Client: What surface of the target does this binder cover?

Consultant: On 4-hydroxy-2-oxoglutarate aldolase from Cytobacillus firmus, the nanobody covers a helix bearing greasy side chains and an arginine, plus the adjoining loop with its exposed backbone. All structures and changes in binding here come from computation, not measurement.

Client: These are the sequences, numbered sequentially rather than by an antibody scheme.

Target: MQAVDFIKAQVIVAVIREATAENIVPIASALYDGGVKVLEVTAETPGVMAMIEKVRVELGDKVLVGAGTVLGPETARAAIMAGSQFIVSPSLNN

Starting binder: EVQLVESGGGLVQAGGSLRLSCVASGITIEDEIHAWYRQPPGNERDWVATILEDVTNYADSVKGRFTVSRDNAKNTLYLQMNSLEPEDTATYYCWDQAEDIWGQGTLVTVSS

Here is the predicted structure of the unmutated complex.
Amino acid sequence: MQAVDFIKAQVIVAVIREATAENIVPIASALYDGGVKVLEVTAETPGVMAMIEKVRVELGDKVLVGAGTVLGPETARAAIMAGSQFIVSPSLNN
Amino acid sequence: EVQLVESGGGLVQAGGSLRLSCVASGITIEDEIHAWYRQPPGNERDWVATILEDVTNYADSVKGRFTVSRDNAKNTLYLQMNSLEPEDTATYYCWDQAEDIWGQGTLVTVSS
Repeated sequence: MQAVDFIKAQVIVAVIREATAENIVPIASALYDGGVKVLEVTAETPGVMAMIEKVRVELGDKVLVGAGTVLGPETARAAIMAGSQFIVSPSLNN
Repeated sequence: EVQLVESGGGLVQAGGSLRLSCVASGITIEDEIHAWYRQPPGNERDWVATILEDVTNYADSVKGRFTVSRDNAKNTLYLQMNSLEPEDTATYYCWDQAEDIWGQGTLVTVSS
């Protein structure tokens, strides 16, 4: 049954807490070379939006990048505008 | 129970247009993050677009040709696909991030 197996592809997510705008692309590239194609940059990280933008520009189709620990709708909107493809949000109620 | 059901796929000539629908039940799509992905034959699933309220972003390969929208009253997401190319041939899936669920997919075939 190809379709069901197909949908459940295994994905490893790297959660990045200590990167900067200067080193996020090298870090993401190294992760990609190691087979890790999904990146989550925590929203508390200074410069998170710039980092997301850089990953989208420099790595494009190679990686899926999103914002993690998003605690409110305004931050979620900003992250999407910066280029996030997904959001990790433990509480987006209200 | 929570479900997403895609529809609107089919065979279309290059240069043509299609509008895909994703009807949600058991959840409300308002104020939630949703995305469209596609899986070309024999390939991995690729991200197409993400929407939260009125904010959207798109894969570079579809930017300017595809538009994501939603109708909260009908609990439905849409993907308007214009200027279709054979490379757009894929099964298209909608995704609800809050529940981490996918629809069954709808096949789009673009002939040259």

Replacements are always in the binder, and the parent is the best design so far. CDR2's Thr56 just grazes target Ile80. How does Thr56Tyr compare with the parent?

Consultant: It probably matches it. Tyrosine also only grazes Ile80, so the ring seems to add little. The parent stays.

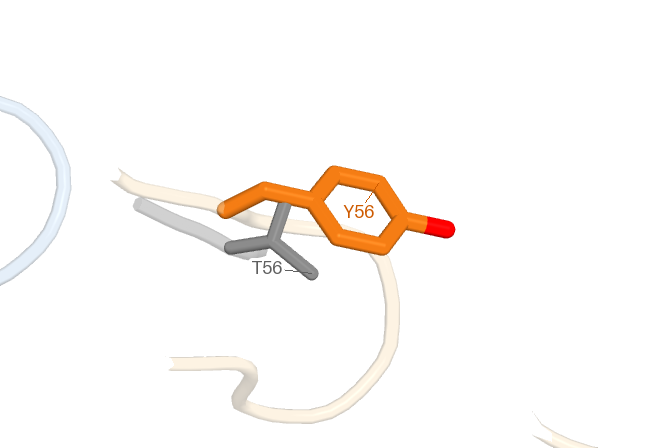
Thr56Tyr, with no target residue near enough to draw; close-ups show old side chains in gray, new ones in orange and target residues in blue. Dashes in these pictures mark polar contacts in a single prediction; a bond that most other predictions lack is treated as absent in the text.

Client: Leu52, in CDR2, rests against Ala76, Arg77 and Ile80 on the target helix. Is Leu52Ile stronger or weaker?

Consultant: Weaker, by prediction, with no reliable placement on the target. Isoleucine is just as greasy but branches nearer the backbone, which may spoil the fit. Leucine stays.

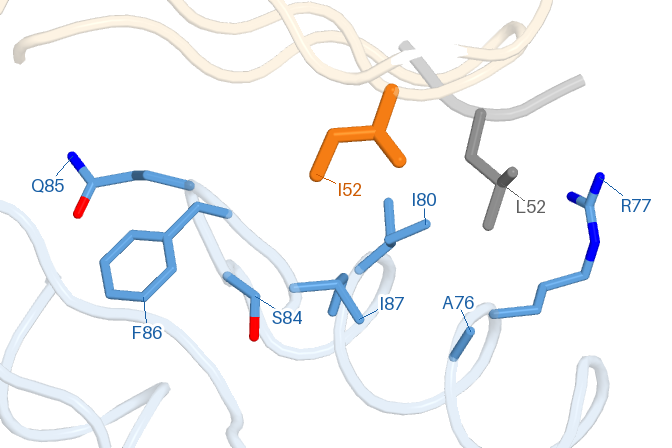
Leu52Ile beside target Ala76, Arg77 and Ile80.

Client: CDR2's Asn57 hydrogen-bonds to the backbone of target Ile80 and Ser84 and touches Gly83, while Tyr58 brushes target Arg56. Should Asn57His with Tyr58Ser increase affinity?

Consultant: No, a decrease is expected, and the binding position becomes uncertain. Histidine may not reproduce the amide's bonds, though either replacement could be responsible. Neither is kept.

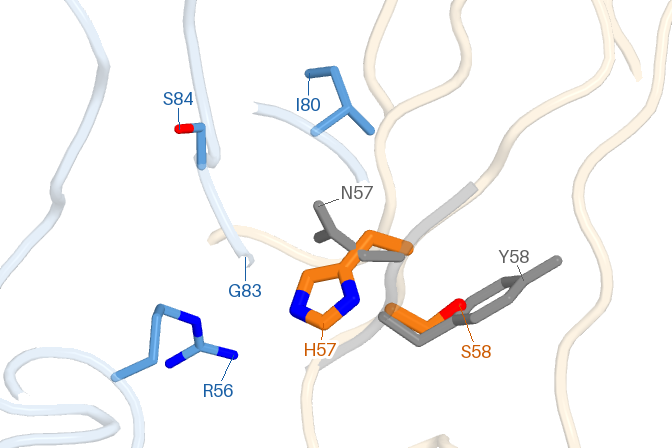
Asn57His and Tyr58Ser, overlaid on the parent's pose, near target Arg56, Ile80, Gly83 and Ser84.

Client: Val55, also in CDR2, contacts target Arg77, Ile80 and Met81, alongside Leu52. True or false: Leu52Ile with Val55Leu changes binding very little.

Consultant: False; predicted binding deteriorates, and no dependable pose emerges. Leu52Ile does that alone, so this discarded mutant says little about Val55Leu.

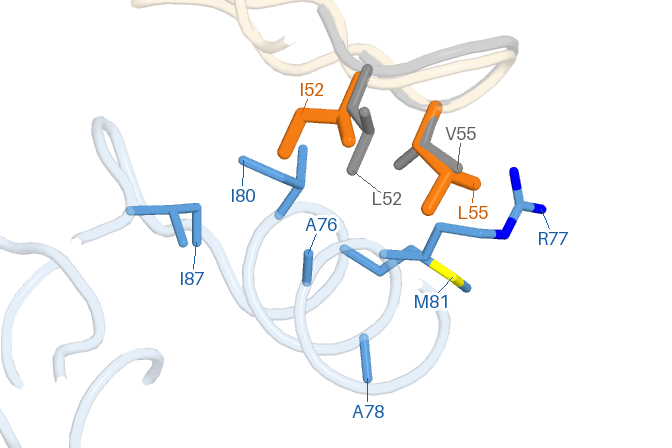
Leu52Ile and Val55Leu, overlaid on the parent's pose, by target Ala76, Arg77, Ile80 and Met81.

Client: CDR2's Asp54 forms a salt bridge with target Arg77. What happens to affinity with Asp54Met?

Consultant: Predicted affinity falls, and the docking is uncertain. Methionine cannot pair with arginine's charge, and may suit this loop poorly. Aspartate stays.

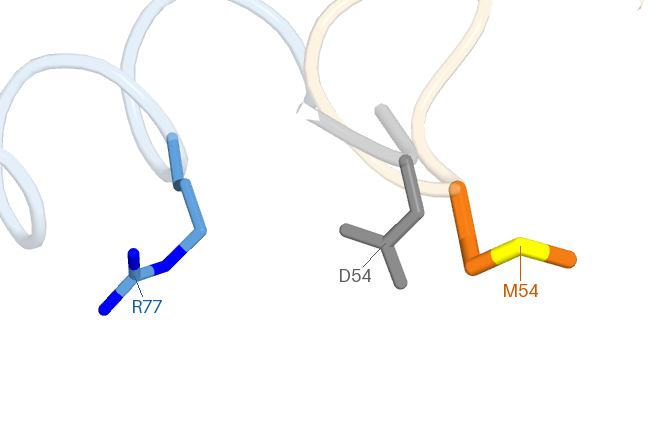
Asp54Met near target Arg77.

Client: Gln97, in CDR3, lies against target Ile87 and hydrogen-bonds to its backbone. Would Gln97Phe make the complex more or less stable?

Consultant: Less stable in the model, with no convincing pose. The ring is bulky and cannot make that hydrogen bond, which probably explains it. The parent stays.

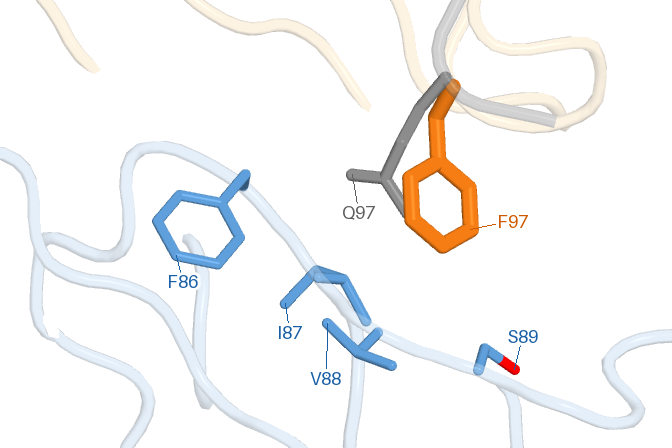
Gln97Phe, overlaid on the parent's pose, near target Phe86, Ile87 and Val88.

Client: At that same contact with Ile87, how does Gln97Asn compare with the parent?

Consultant: It probably outperforms it by a wide margin. Asparagine keeps the backbone bond, the binder shifts, and its Trp95 and Asp100 now reach target Ile7. An amide one carbon shorter may let the surfaces settle together better. This mutant becomes the parent.

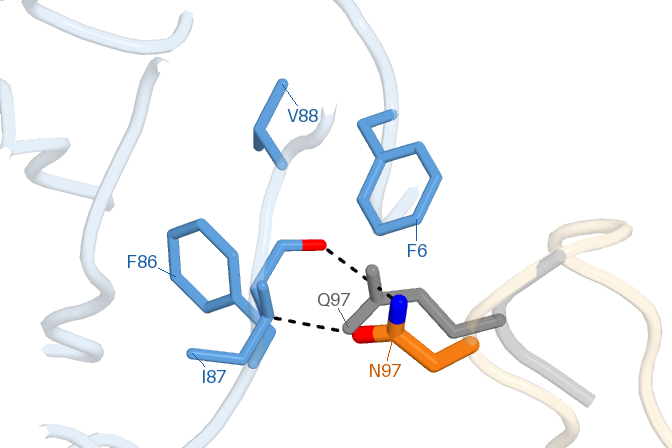
Gln97Asn with target Phe6, Phe86, Ile87 and Val88.

Client: Asn97 now holds that bond to Ile87. Is Asn97His stronger or weaker?

Consultant: Far weaker in the prediction, with no trustworthy placement. Histidine can hydrogen-bond, but its ring probably has the wrong size or geometry here. Asparagine stays.

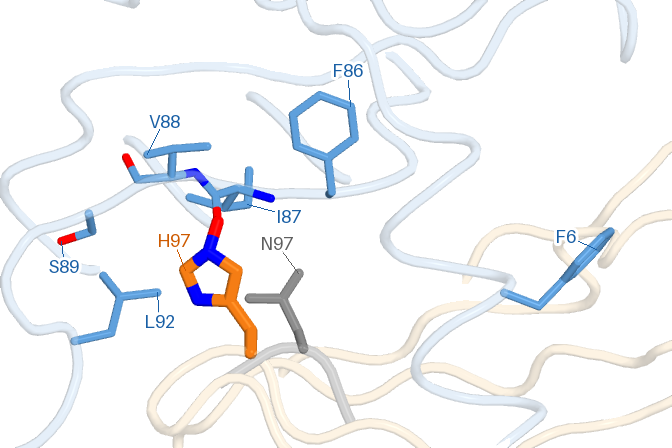
Asn97His near target Phe86, Ile87, Val88 and Ser89.

Client: Glu30, in CDR1, makes no lasting contact with the target. Should Glu30Lys increase affinity?

Consultant: No change is expected. Lysine finds no partner either, so the charge here seems unimportant. Binder Asp100 loses touch with target Ile7 at no evident cost. The parent stays.

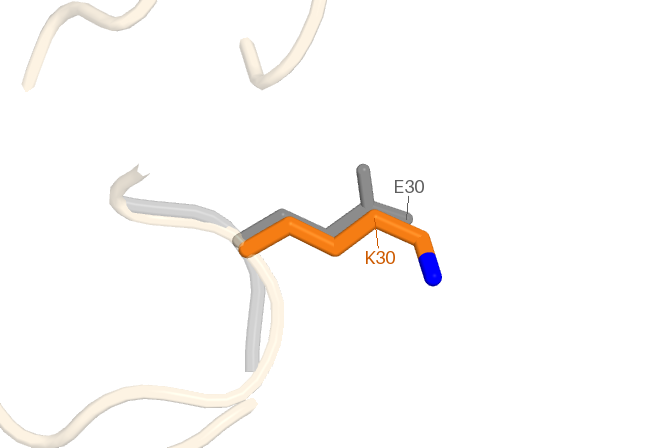
Glu30Lys, with no target residue close enough to show.

Client: CDR1's His34 has no consistent contact, while CDR3's Asp100 sits against target Phe6 and Ile7. True or false: His34Leu with Asp100Asn changes binding very little.

Consultant: False; predicted binding improves. Neither new residue holds a contact, but binder Ile33 gains one with target Ile80, and Tyr58's backbone hydrogen-bonds to target Arg56. Removing a charge beside greasy residues might help, but the effect looks indirect and neither replacement can be singled out. Both carry forward.

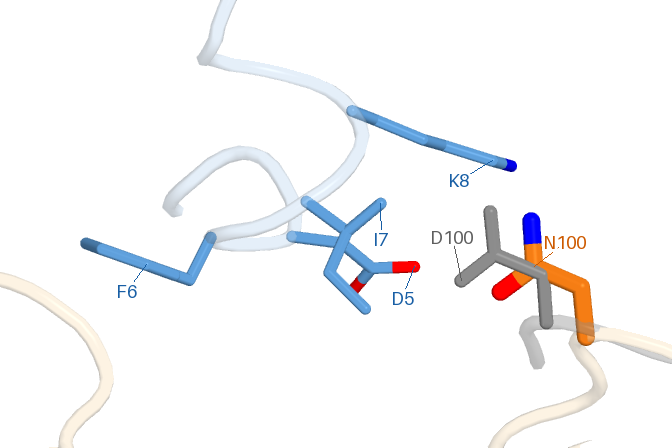
Asp100Asn near target Asp5, Phe6, Ile7 and Lys8.

Client: Asp54 pairs with target Arg77, Asn57 bonds to Ile80 and Ser84, Tyr58 bonds to Arg56, and CDR3's Trp95 touches Ile7 and Phe86. What happens with Asp54Lys, Asn57Gly, Tyr58Ser and Trp95Phe together?

Consultant: Computed affinity falls sharply, leaving no reliable pose. Lysine brings a like charge toward Arg77, glycine removes the bonding amide, and two aromatic side chains shrink or vanish. Any could contribute, and none is kept.

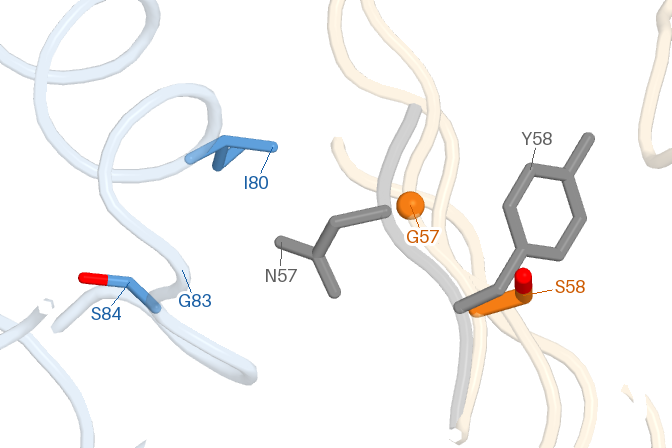
Asn57Gly and Tyr58Ser, overlaid on the parent's pose, near target Ile80, Gly83 and Ser84.

Client: CDR2's Thr50 hydrogen-bonds to the backbone of target Gln85, as Asn97 does to Ile87. Would Thr50Tyr with Asn97Val make the complex more or less stable?

Consultant: Much less stable, as modelled, and the binder's position is unclear. Valine has no polar group and tyrosine's hydroxyl sits much farther out, so both links to the target loop are plausibly disrupted. The parent stays.

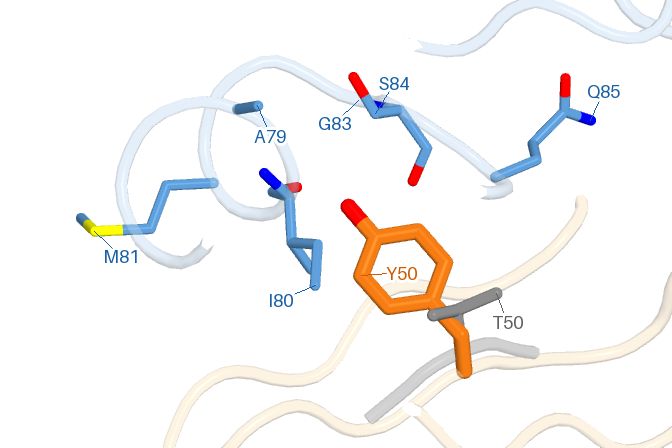
Thr50Tyr, overlaid on the parent's pose, near target Ile80, Gly83, Ser84 and Gln85.

Client: CDR1's Ile33 touches target Ile80 and Ile87, Leu52 lies on the helix, Tyr58 bonds to Arg56, and Asn97 to Ile87. How does Ile33Tyr with Leu52Phe, Tyr58Trp and Asn97Thr compare?

Consultant: It probably underperforms the parent badly. Tyr33 trades Ile80 for Ala76, Phe52 adds target Pro73, Trp58 only skims Arg56, and Thr97 keeps its bond. The binder shifts, and Asn57 loses its bond to Ser84. The larger rings may push it out of register, though no single cause is isolated. All are dropped.

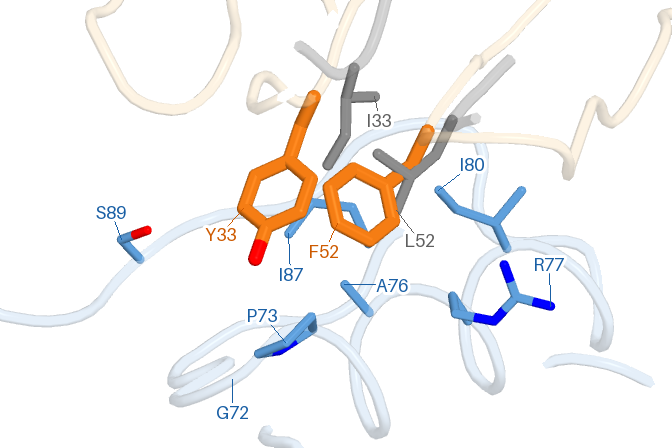
Ile33Tyr and Leu52Phe beside target Pro73, Ala76, Arg77, Ile80 and Ile87.

Client: Ile33 and Leu52 share target Ile80, Thr50 bonds to Gln85, and Asp54 pairs with Arg77. Is Ile33Val with Thr50Pro, Leu52Ile and Asp54Asn stronger or weaker?

Consultant: Much weaker by prediction, with no credible pose. Leu52Ile is already unfavorable alone, proline lacks threonine's hydroxyl and constrains the backbone, and asparagine removes a charge. Their shares are unknown, and the parent stays.

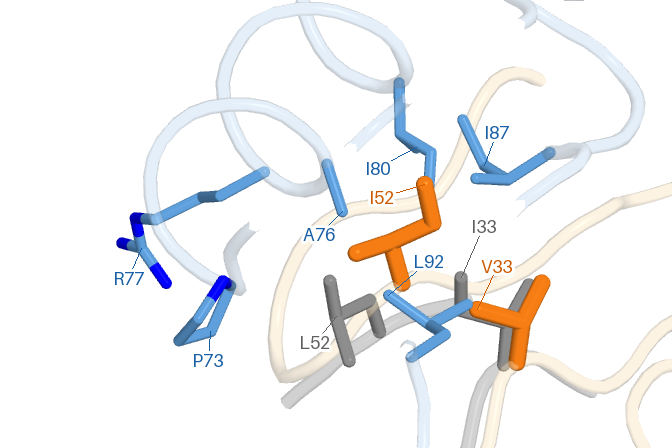
Leu52Ile and Ile33Val, overlaid on the parent's pose, near target Ala76, Arg77, Ile80 and Ile87.

Client: CDR1's Ile29 and Glu30 hold no contacts, Ile33 touches target Ile80 and Ile87, and Val55 meets Arg77, Ile80 and Met81. Should Ile29Leu, Glu30Lys, Ile33Thr and Val55Leu together increase affinity?

Consultant: Yes, an increase is expected. Leu29 and Lys30 remain uninvolved, Thr33 only brushes the two isoleucines, and Leu55 keeps valine's three partners. Binder Glu53 now lies against Arg77, while Asp54 loses its salt bridge, so that bridge is dispensable in this setting. Framework Asp60 gains a backbone hydrogen bond to target Asp61, despite their like charges.

Leucine may cover the helix more fully, but the gain belongs to the set. All four carry forward.

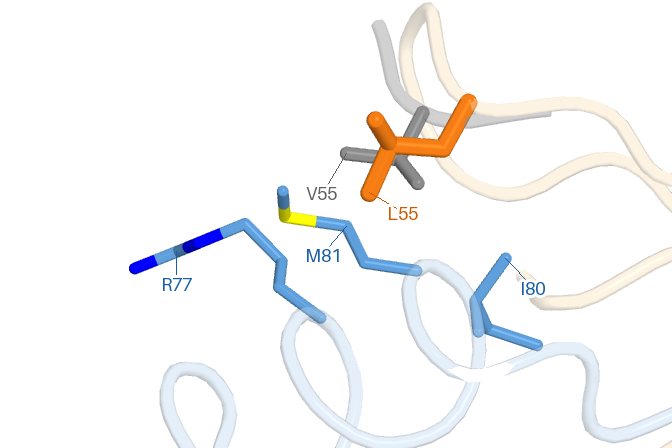
Val55Leu against target Arg77, Ile80 and Met81.

Client: CDR3's Glu99 has no persistent contact. True or false: Glu99Asn changes binding very little.

Consultant: True, as predicted. Asparagine also stays clear of the target, so the lost charge probably has little to act on. The parent stays.

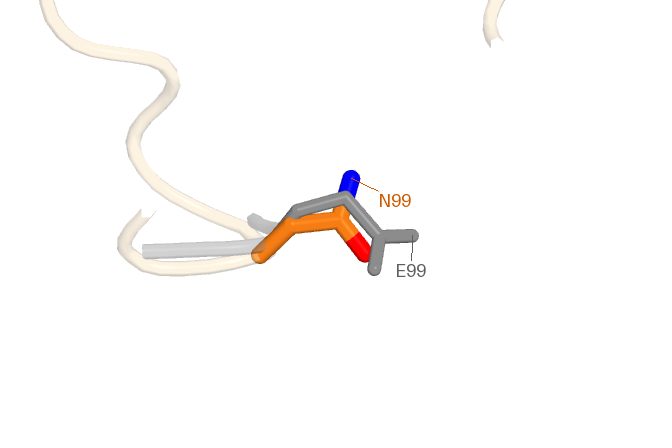
Glu99Asn, with no target residue within drawing range.

Client: CDR2's Glu53 lies along target Arg77 and forms a salt bridge with it. What happens with Glu53Ala?

Consultant: Predicted affinity falls steeply. Alanine loses both interactions, and framework Arg45 also loses contact with target Phe6. With Asp54 disengaged in the parent, Glu53 is probably the arginine's main charge partner. It stays.

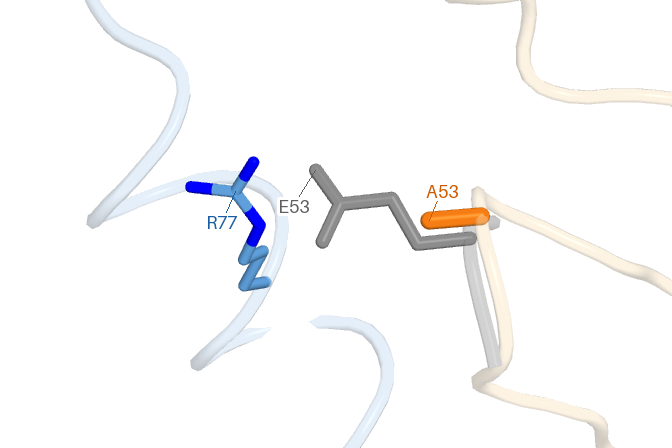
Glu53Ala near target Arg77.

Client: Leu52 and Leu55 together cover target Ala76, Arg77, Ile80 and Met81. Would Leu52Phe with Leu55Met make the complex more or less stable?

Consultant: Less stable, according to the model. Met55 keeps the same partners, while Phe52 reaches Pro73 but loses Ile80. Binder Arg45 and Asp60 no longer rest against target Phe6 and Asp61. The ring may sit poorly on the helix, though methionine could contribute. Both leucines stay.

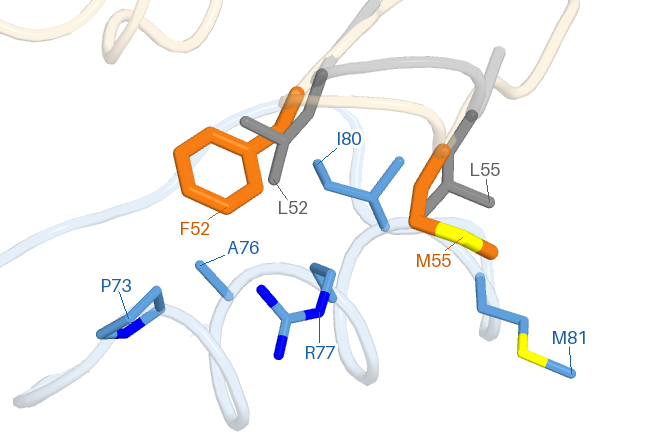
Leu52Phe and Leu55Met beside target Pro73, Ala76, Arg77, Ile80 and Met81.

Client: Which design is best overall?

Consultant: The one carrying Ile29Leu, Glu30Lys, Ile33Thr, His34Leu, Val55Leu, Gln97Asn and Asp100Asn. It is predicted to bind far better than the start, with a confidently modelled interface.

Final binder: EVQLVESGGGLVQAGGSLRLSCVASGITLKDETLAWYRQPPGNERDWVATILEDLTNYADSVKGRFTVSRDNAKNTLYLQMNSLEPEDTATYYCWDNAENIWGQGTLVTVSS

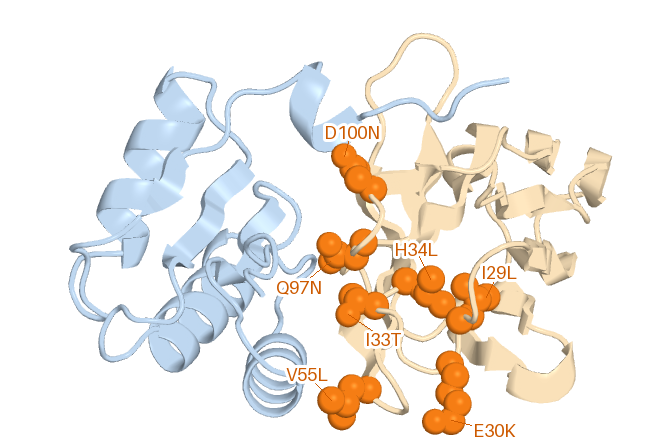
The final complex, with the target pale blue, the binder pale orange and side chains that differ from the start as orange spheres.

Client: So what does this target want from a binder?

Consultant: Along the target loop, the predictions favor compact polar side chains that bond to backbone: Asn97 to Ile87, Thr50 to Gln85, and Asn57 to Ser84 and nearby Ile80. The evidence is clearest at 97, where asparagine surpasses glutamine; 50 and 57 change only in combinations.

On the helix, they favor leucine at 52, with leucine also fitting at 55, and glutamate at 53 to pair with Arg77. Aromatics complete the modelled interface: binder Trp47 against target Arg56, Leu64 and Gln85, Trp95 against Phe86, and Trp102 against Phe6.

The predictions argue against rings at 97, isoleucine at 52, methionine at 54 and alanine at 53. More tentatively, they disfavor phenylalanine at 52 and replacing the polar residues at 50 and 57. The replacements tried alone at 30, 56 and 99, which have little or no target contact, leave expected binding about the same.